Researcher: What surface does this minibinder cover on its target, the RloB domain-containing protein from Herbaspirillum rubrisubalbicans?

The target sequence: MSECPELRGQLHSATLYFRVNVRVQVVHSGHTDPIGIIRFGLKNVAKYDRIFCVIDRDSHETFNEAIREAEGHKTLSVIASFPCFEFWYLLHHELSNRPYKSAGKKSSGDFLLEHLRSFKEMAAYDKGSNVDLFTLLLPLFPDARKNAERVLKNALEIDELNPSTQVHLLMDFFEELAKS

The starting binder: MAVLFITLNPKGAKATASVTKLDDGTTIYDFVFVDEEDDEDSEEGRRRRLLALFFGIEPVLAQ

Backbone model:
């Protein structure tokens, strides 16, 4: 079976991300709340060219405060996911606007993980142990970007961000770097 | 949750990937990407670094 030209072109574009001169430090600082993450990023704005704070909405009391404190900073941006980062993974497999609510002893994130694990390729997914996940998700990446953009647009239009994610905007940043 | 710190055009850059764990529990994944033509082994190295970047920024939900 011959390879689809559009798919081959998309996989080639993904590998071209690597053709930039950039250093990326991903720091898991131990802060467990959004305002702590934002303030940690802000302490370092003078040292770096760009800062992305990757946060989950979940049920964090400081989420709105963090968003407000991040506003007005030229080189610092928030990358938020509602309820959490795994919604980005789910959008690789399905376009979904279904909200995730806590119930009983399960959090909104727990229900999202159950949904994600219902896909055969993700059945064994566990947090913090997904070294090879990129290879699994790479062929699905173009669909995930379109899904994330579509879901975020709808979420903003109806003023309900659960679910949505901004992770695709981070990827857009790296692609723009590669073009220059 | 994580913070990505970006340095454009790092001085004397060499393609690398490393992880450091600090005494206070902070974990730092440090990736350097260079814009150079690579042989076959370099493409696999680039793929592995991108893989680590995407999944190294996954927010930790244990809070």
């Amino acid at each position: 079976m011959s390879e689809c030209p559009e798919l081959r072109g998309q996989l080639h574009s993904a590998t071209l991300y690597f053709r930039v001169n950039v250093r990326v430090q991903v720091v898991h600082s131990g802060h467990t709340d959004p305002i702590g993450i934002i303030r940690f990023g802000l302490k370092n704005v003078a040292k770096y060219d760009r800062i992305f704070c990757v946060i989950d909405r979940d049920s964090h009391e400081t989420f709105n405060e963090a968003i407000r404190e991040a506003e007005g900073h030229k080189t610092l941006s928030v990358i938020a996911s509602f309820p959490c980062f795994e919604f980005w993974y789910l959008l690789h497999h399905e376009l979904s606007n279904r909200p995730y609510k806590s119930a009983g002893k399960k959090s909104s994130g727990d229900f999202l993980l159950e949904h994600l694990r219902s896909f055969k390729e993700m059945a064994a997914y566990d947090k913090g142990s997904n070294v090879d996940l990129f290879t699994l998700l790479l062929p699905l990446f173009p669909d995930a970007r379109k899904n994330a953009e579509r879901v975020l647009k709808n979420a903003l239009e109806i003023d309900e961000l659960n679910p949505s994610t901004q992770v695709h905007l981070l990827m857009d940043f790296f692609e723009e770097l590669a073009k220059s | 949750m994580a913070v990505l710190f970006i340095t454009l055009n790092p001085k004397g850059a060499k393609a690398t990937a490393s992880v450091t764990k600090l005494d206070d529990g902070t974990t730092i994944y440090d990736f350097v990407f260079v814009d150079e033509e690579d042989d076959e082994d370099s493409e696999e190295g680039r793929r592995r670094r991108l893989l680590a970047l995407f999944f190294g920024i996954e927010p930790v939900l244990a809070q």

Modeller: It covers target strands around V24 and F52, and nonpolar helical surface around F134 and F174. The binder's first and third strands pair with the target's backbone, while its helix lies across the nonpolar patch. Every structure here is computed, and every binding verdict comes from a predicted score, not a measurement.

Researcher: What happens when the binder takes K21R and V34A?

Modeller: The design is predicted to bind about as well as the start. Position 21, on the second strand, goes from no lasting contact to grazing the target's N-terminus. In the loop, A34 loses valine's backbone hydrogen bond to target V20, apparently at little cost. Neither swap is kept.

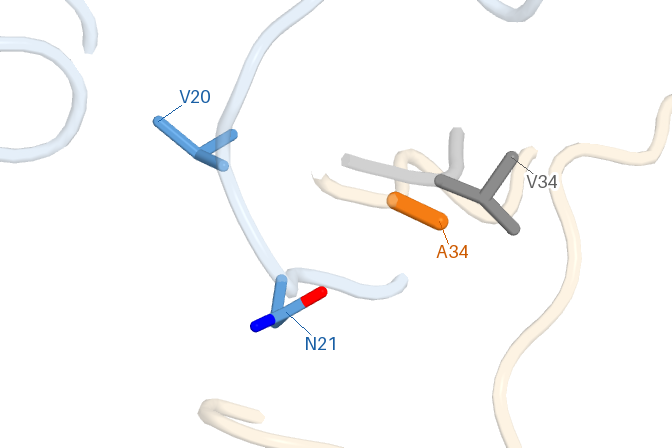
V34A near target V20 and N21, with the old side chain gray, the new one orange and target residues blue. Throughout, dashed lines are the polar contacts of just the one model drawn; a bond that most other predictions lack is treated as absent in the text.

Researcher: And E37F with L61M?

Modeller: The prediction is level, so the start stays. Both are peripheral loop positions. Residue 37 only brushes target R19, whether acidic or aromatic, and residue 61 gives up a faint contact with target D56.

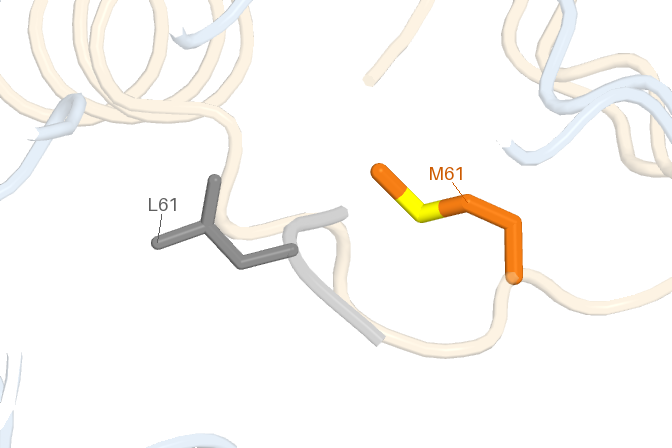
L61M, with the old binder laid onto the new pose and no target residue close enough to draw.

Researcher: How about A2R and V32P?

Modeller: They make no real difference by the score and are dropped. On the first strand, R2 keeps the backbone bond to target V54 and the contact with H28, and also reaches V26. On the third, proline loses valine's contact with target R23.

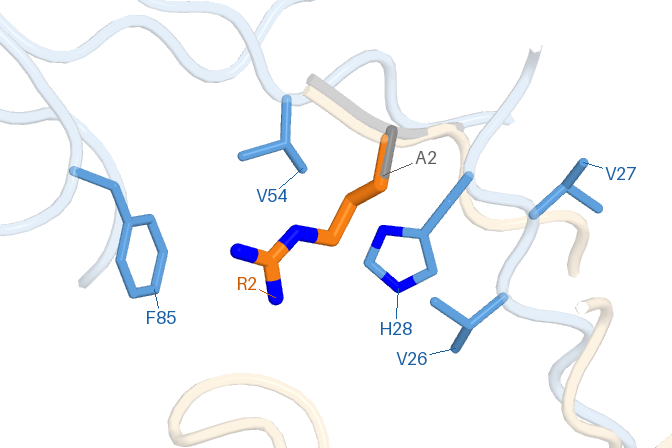
A2R beside target V26, H28, V54 and F85.

Researcher: What about A2W with R46M?

Modeller: That design ties in the prediction, leaving the start in place. Tryptophan spreads over target V26, H28, V54 and F85. In the helix, methionine removes a positive charge near target R19 but loses contact with F18. Position 2 seems to have room for bulk, though neither design that fills it gains.

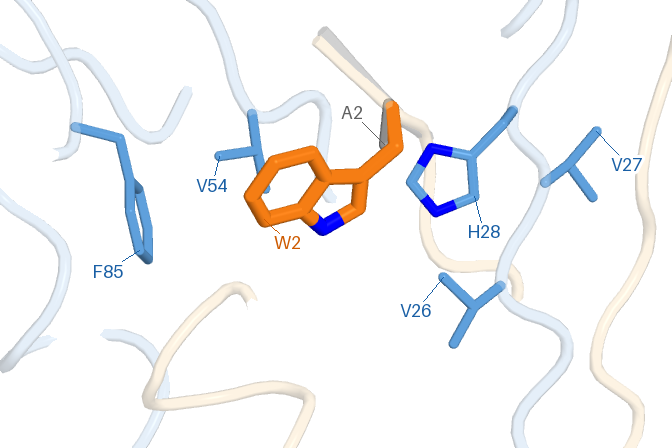
A2W among target V26, H28, V54 and F85.

Researcher: What do M1R and V34H do?

Modeller: Predicted binding holds steady, and neither is adopted. The binder's M1 nestles among target P34, I37, I55 and H60. Arginine leaves that site for target V54 and F85, forming a salt bridge with E86, so one set of contacts may simply replace another. H34 keeps the backbone bond to target V20.

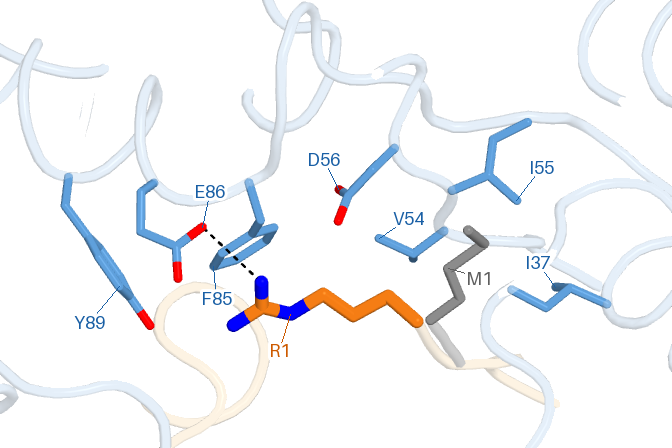
M1R with target I37, V54, F85 and E86.

Researcher: And F33Y together with L51P?

Modeller: The design is neither superior nor inferior by the score, so the start remains. On the third strand, tyrosine still rests against target V22 and V24, exchanging F18 for T15. Proline loses leucine's contact with target F134. Proline often disrupts helices, and the contacts don't explain why it is tolerated here.

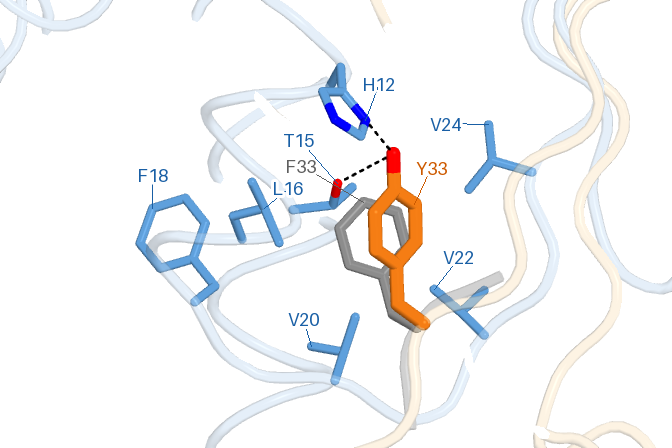
F33Y near target T15, F18, V22 and V24.

Researcher: What about D30E and G56A?

Modeller: This design comes out ahead in the prediction. On the third strand, D30 forms a salt bridge with target R23. The longer glutamate instead lies along R23 and Q25 and hydrogen-bonds to Q25. G56 only skims target H28, and A56 has no lasting contact, though alanine generally steadies a helix better than glycine. Either swap could be responsible, and both carry forward in the best design so far.

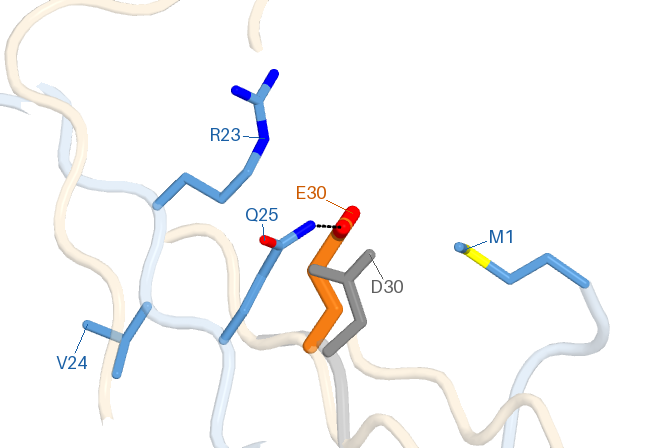
D30E beside target R23, V24 and Q25.

Researcher: On that background, how do Y29F and A52I fare?

Modeller: They are predicted to leave binding much as it is and aren't kept. Without the hydroxyl, residue 29 on the third strand retains its backbone bond to target V26 and its contact with H28. In the helix, isoleucine settles against target F134, which alanine hardly reaches.

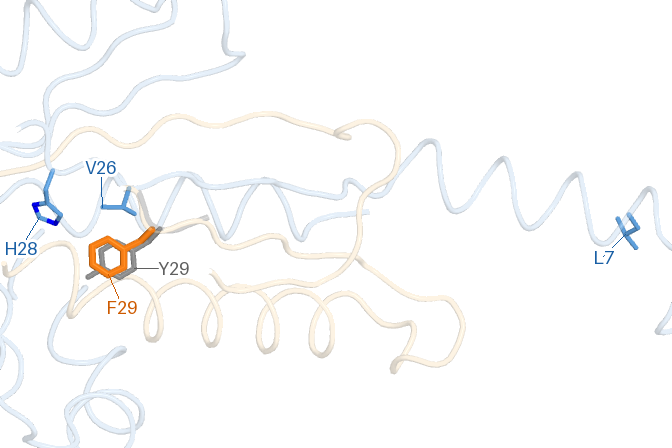
Y29F near target L7, V26 and H28.

Researcher: And Y29F with D41P?

Modeller: It draws with the best design so far in the prediction, and is set aside. F29 again preserves tyrosine's contacts. Proline removes the salt bridge between the binder's loop and target R19, which suggests that this charge pair contributes little.

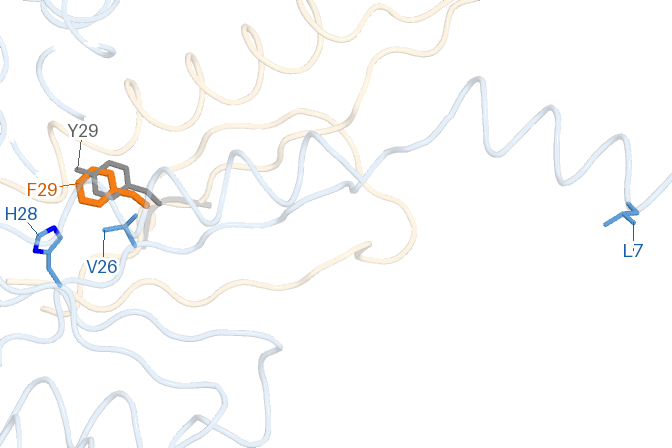
Y29F, from the design with D41P, beside target L7, V26 and H28.

Researcher: What happens with A13G and E30D?

Modeller: The score hardly moves, so A13 and E30 stay. Glycine loses a loop contact with target N21. Aspartate regains the salt bridge to target R23 and still touches Q25, without the hydrogen bond. That casts doubt on glutamate alone explaining the earlier gain, although the accompanying A13G prevents a clean comparison.

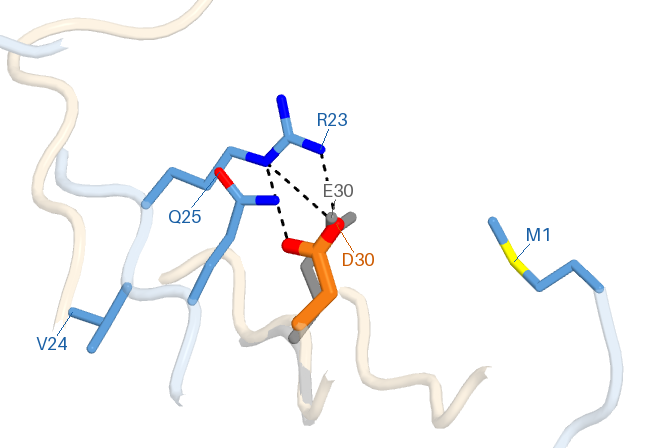
E30D beside target R23, V24 and Q25.

Researcher: How about D35G and R49H?

Modeller: The design is predicted to bind similarly and isn't taken forward. In the loop, glycine keeps the backbone hydrogen bond to target N21 but loses contact with R19. In the helix, where R49 has no lasting partner, histidine leans on target Y17 and F18 and hydrogen-bonds to their backbone. Gain and loss might cancel, or both might be minor.

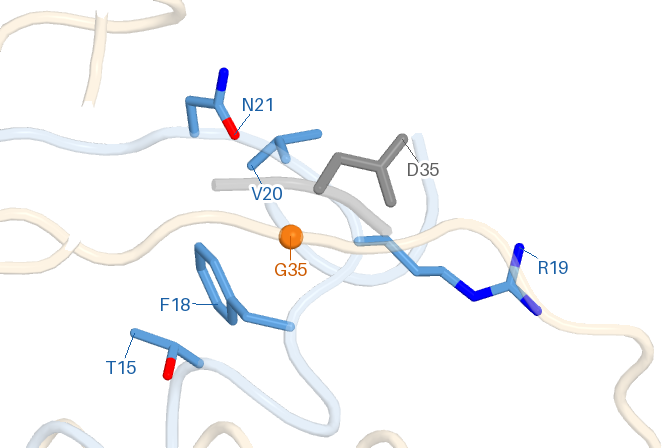
D35G near target R19, V20 and N21.

Researcher: And A17S with R49V?

Modeller: They come out even in the prediction, and the best design so far stands. Neither position 17, on the second strand, nor position 49 holds a steady target contact before or after, which probably explains the indifference.

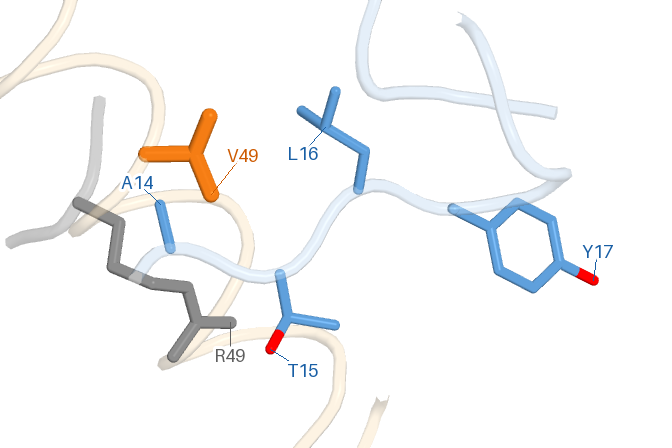
R49V near target A14, T15, L16 and Y17.

Researcher: What do M1Q and F5Y give?

Modeller: Predicted binding is essentially unchanged, so both are left behind. Glutamine keeps target I37 and I55 but loses several of methionine's other neighbours. On the first strand, F5 sits among target V27, F40, N44, Y48 and I51. Tyrosine retains V27, Y48 and I51 and hydrogen-bonds to the backbone of F40, so the pocket appears to accept a ring with a polar tip.

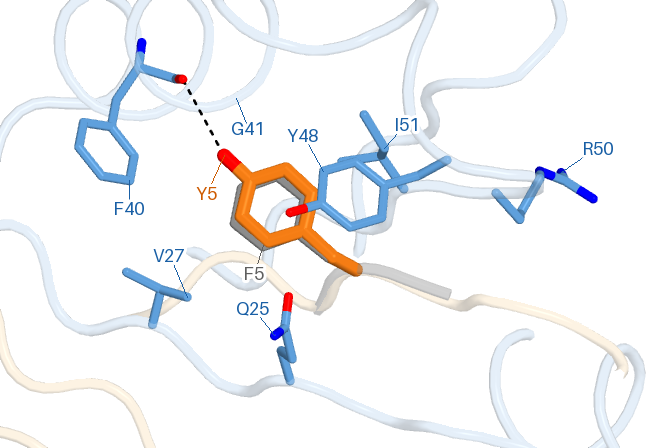
F5Y among target V27, F40, Y48 and I51.

Researcher: What about L4E and D41E?

Modeller: The design falls far behind in the prediction and is discarded. No reliable bound arrangement emerges, so only the old contacts can guide us. L4, on the first strand, lies against target V24, V26 and L170, with its backbone bonded to F52. Burying a charge there is the likely problem. D41E preserves the charge that pairs with target R19, at a position that tolerates proline, though neither swap appears alone.

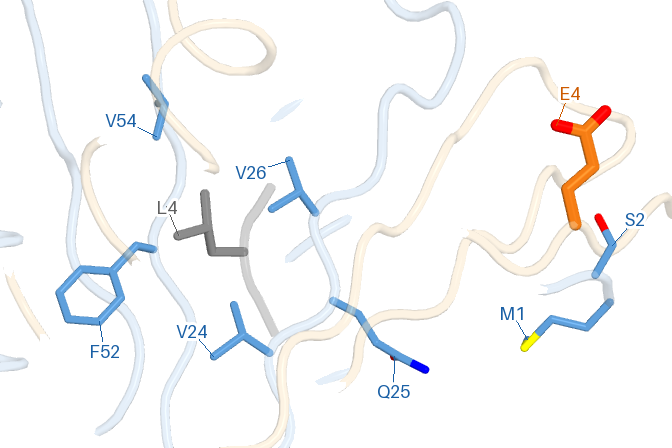
L4E laid onto the earlier design's pose, near target V24, V26 and F52.

Researcher: And T16S with T27V?

Modeller: They are on a par with the best design so far by the score, and aren't retained. Position 16, on the second strand, stays clear of the target. Position 27, on the third, binds target H28 through its backbone, which valine can do just as threonine does.

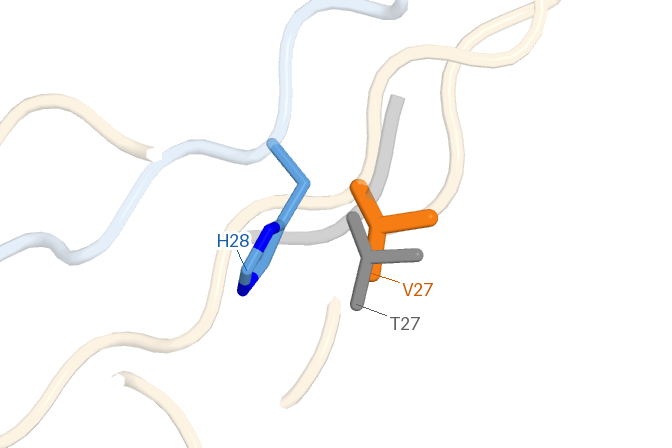
T27V beside target H28.

Researcher: How do F5E and A56T fare?

Modeller: They are predicted to weaken binding greatly, and both are dropped. The model cannot place this binder with confidence. Glutamate would put a charge in the largely nonpolar pocket of target V27, F40, Y48 and I51, which accepts both phenylalanine and tyrosine. That seems the likelier cause, since A56 has no steady contact to lose, but threonine could also disturb the helix.

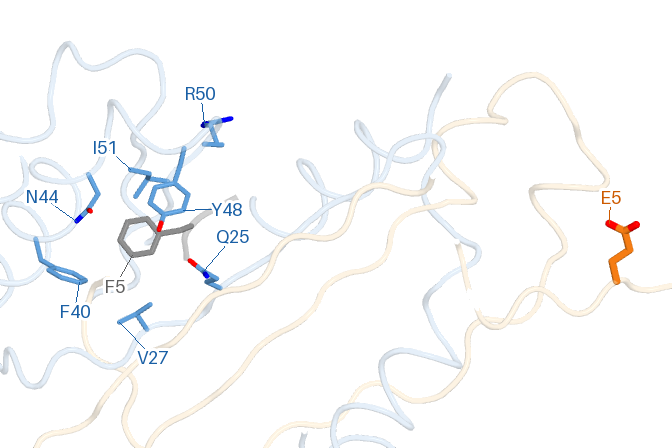
F5E laid onto the earlier design's pose, among target V27, F40, Y48 and I51.

Researcher: What happens with I6V and L61R?

Modeller: The design is predicted to bind better, and both swaps are kept. On the first strand, the smaller valine retains isoleucine's contacts with target V24, R50, F52 and F173, along with its backbone bonds. In the tail, residue 61 leaves target F85 and, as arginine, just grazes K127. Elsewhere, binder F31 regains target V26 and binder V34 regains its bond to V20, while other contacts lapse. The contacts don't clearly explain the gain or single out either swap.

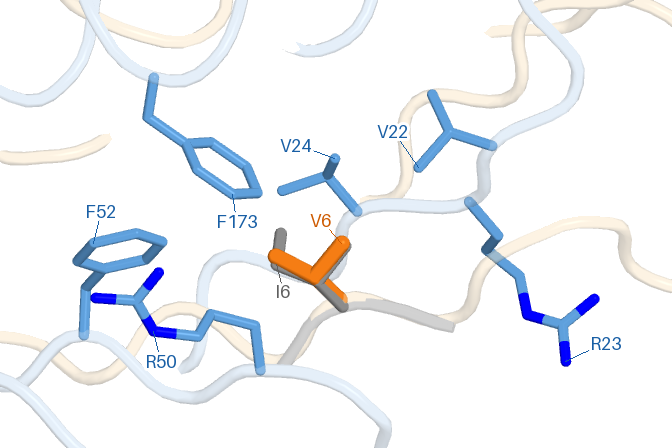
I6V among target V24, R50, F52 and F173.

Researcher: Which design is best overall?

Modeller: That one, which adds I6V, D30E, G56A and L61R to the start. It is superior to the start by the score, and its interface is predicted with confidence.

The final binder: MAVLFVTLNPKGAKATASVTKLDDGTTIYEFVFVDEEDDEDSEEGRRRRLLALFFAIEPVRAQ

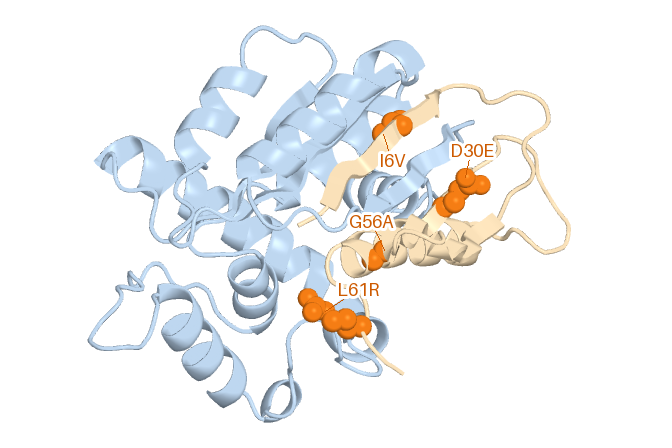
The whole final complex, with the target pale blue, the binder pale orange and side chains that differ from the start as orange spheres.

Researcher: So what does this target want from a binder?

Modeller: The predictions favor two strands that pair with the target's backbone, the first holding nonpolar side chains against it. Binder position 4 suits leucine against target V24, V26 and L170. Position 5 suits an aromatic ring near target F40 and Y48, and position 6 a branched nonpolar residue beside F52 and F173. On the third strand, either acidic residue fits position 30 by target R23, and either phenylalanine or tyrosine fits 29 and 33.

In the modelled helix, L53, F54, F55 and I57 cover nonpolar target surface that includes F85, F134 and F174, though no swap tests them. Alanine at 56 and arginine at 61 belong to the favored design without individual credit. Extra contacts at positions 2, 49 and 52 come with no predicted gain, and the loop positions tried are mostly forgiving. Above all, the predictions argue against a negative charge at position 4 or 5.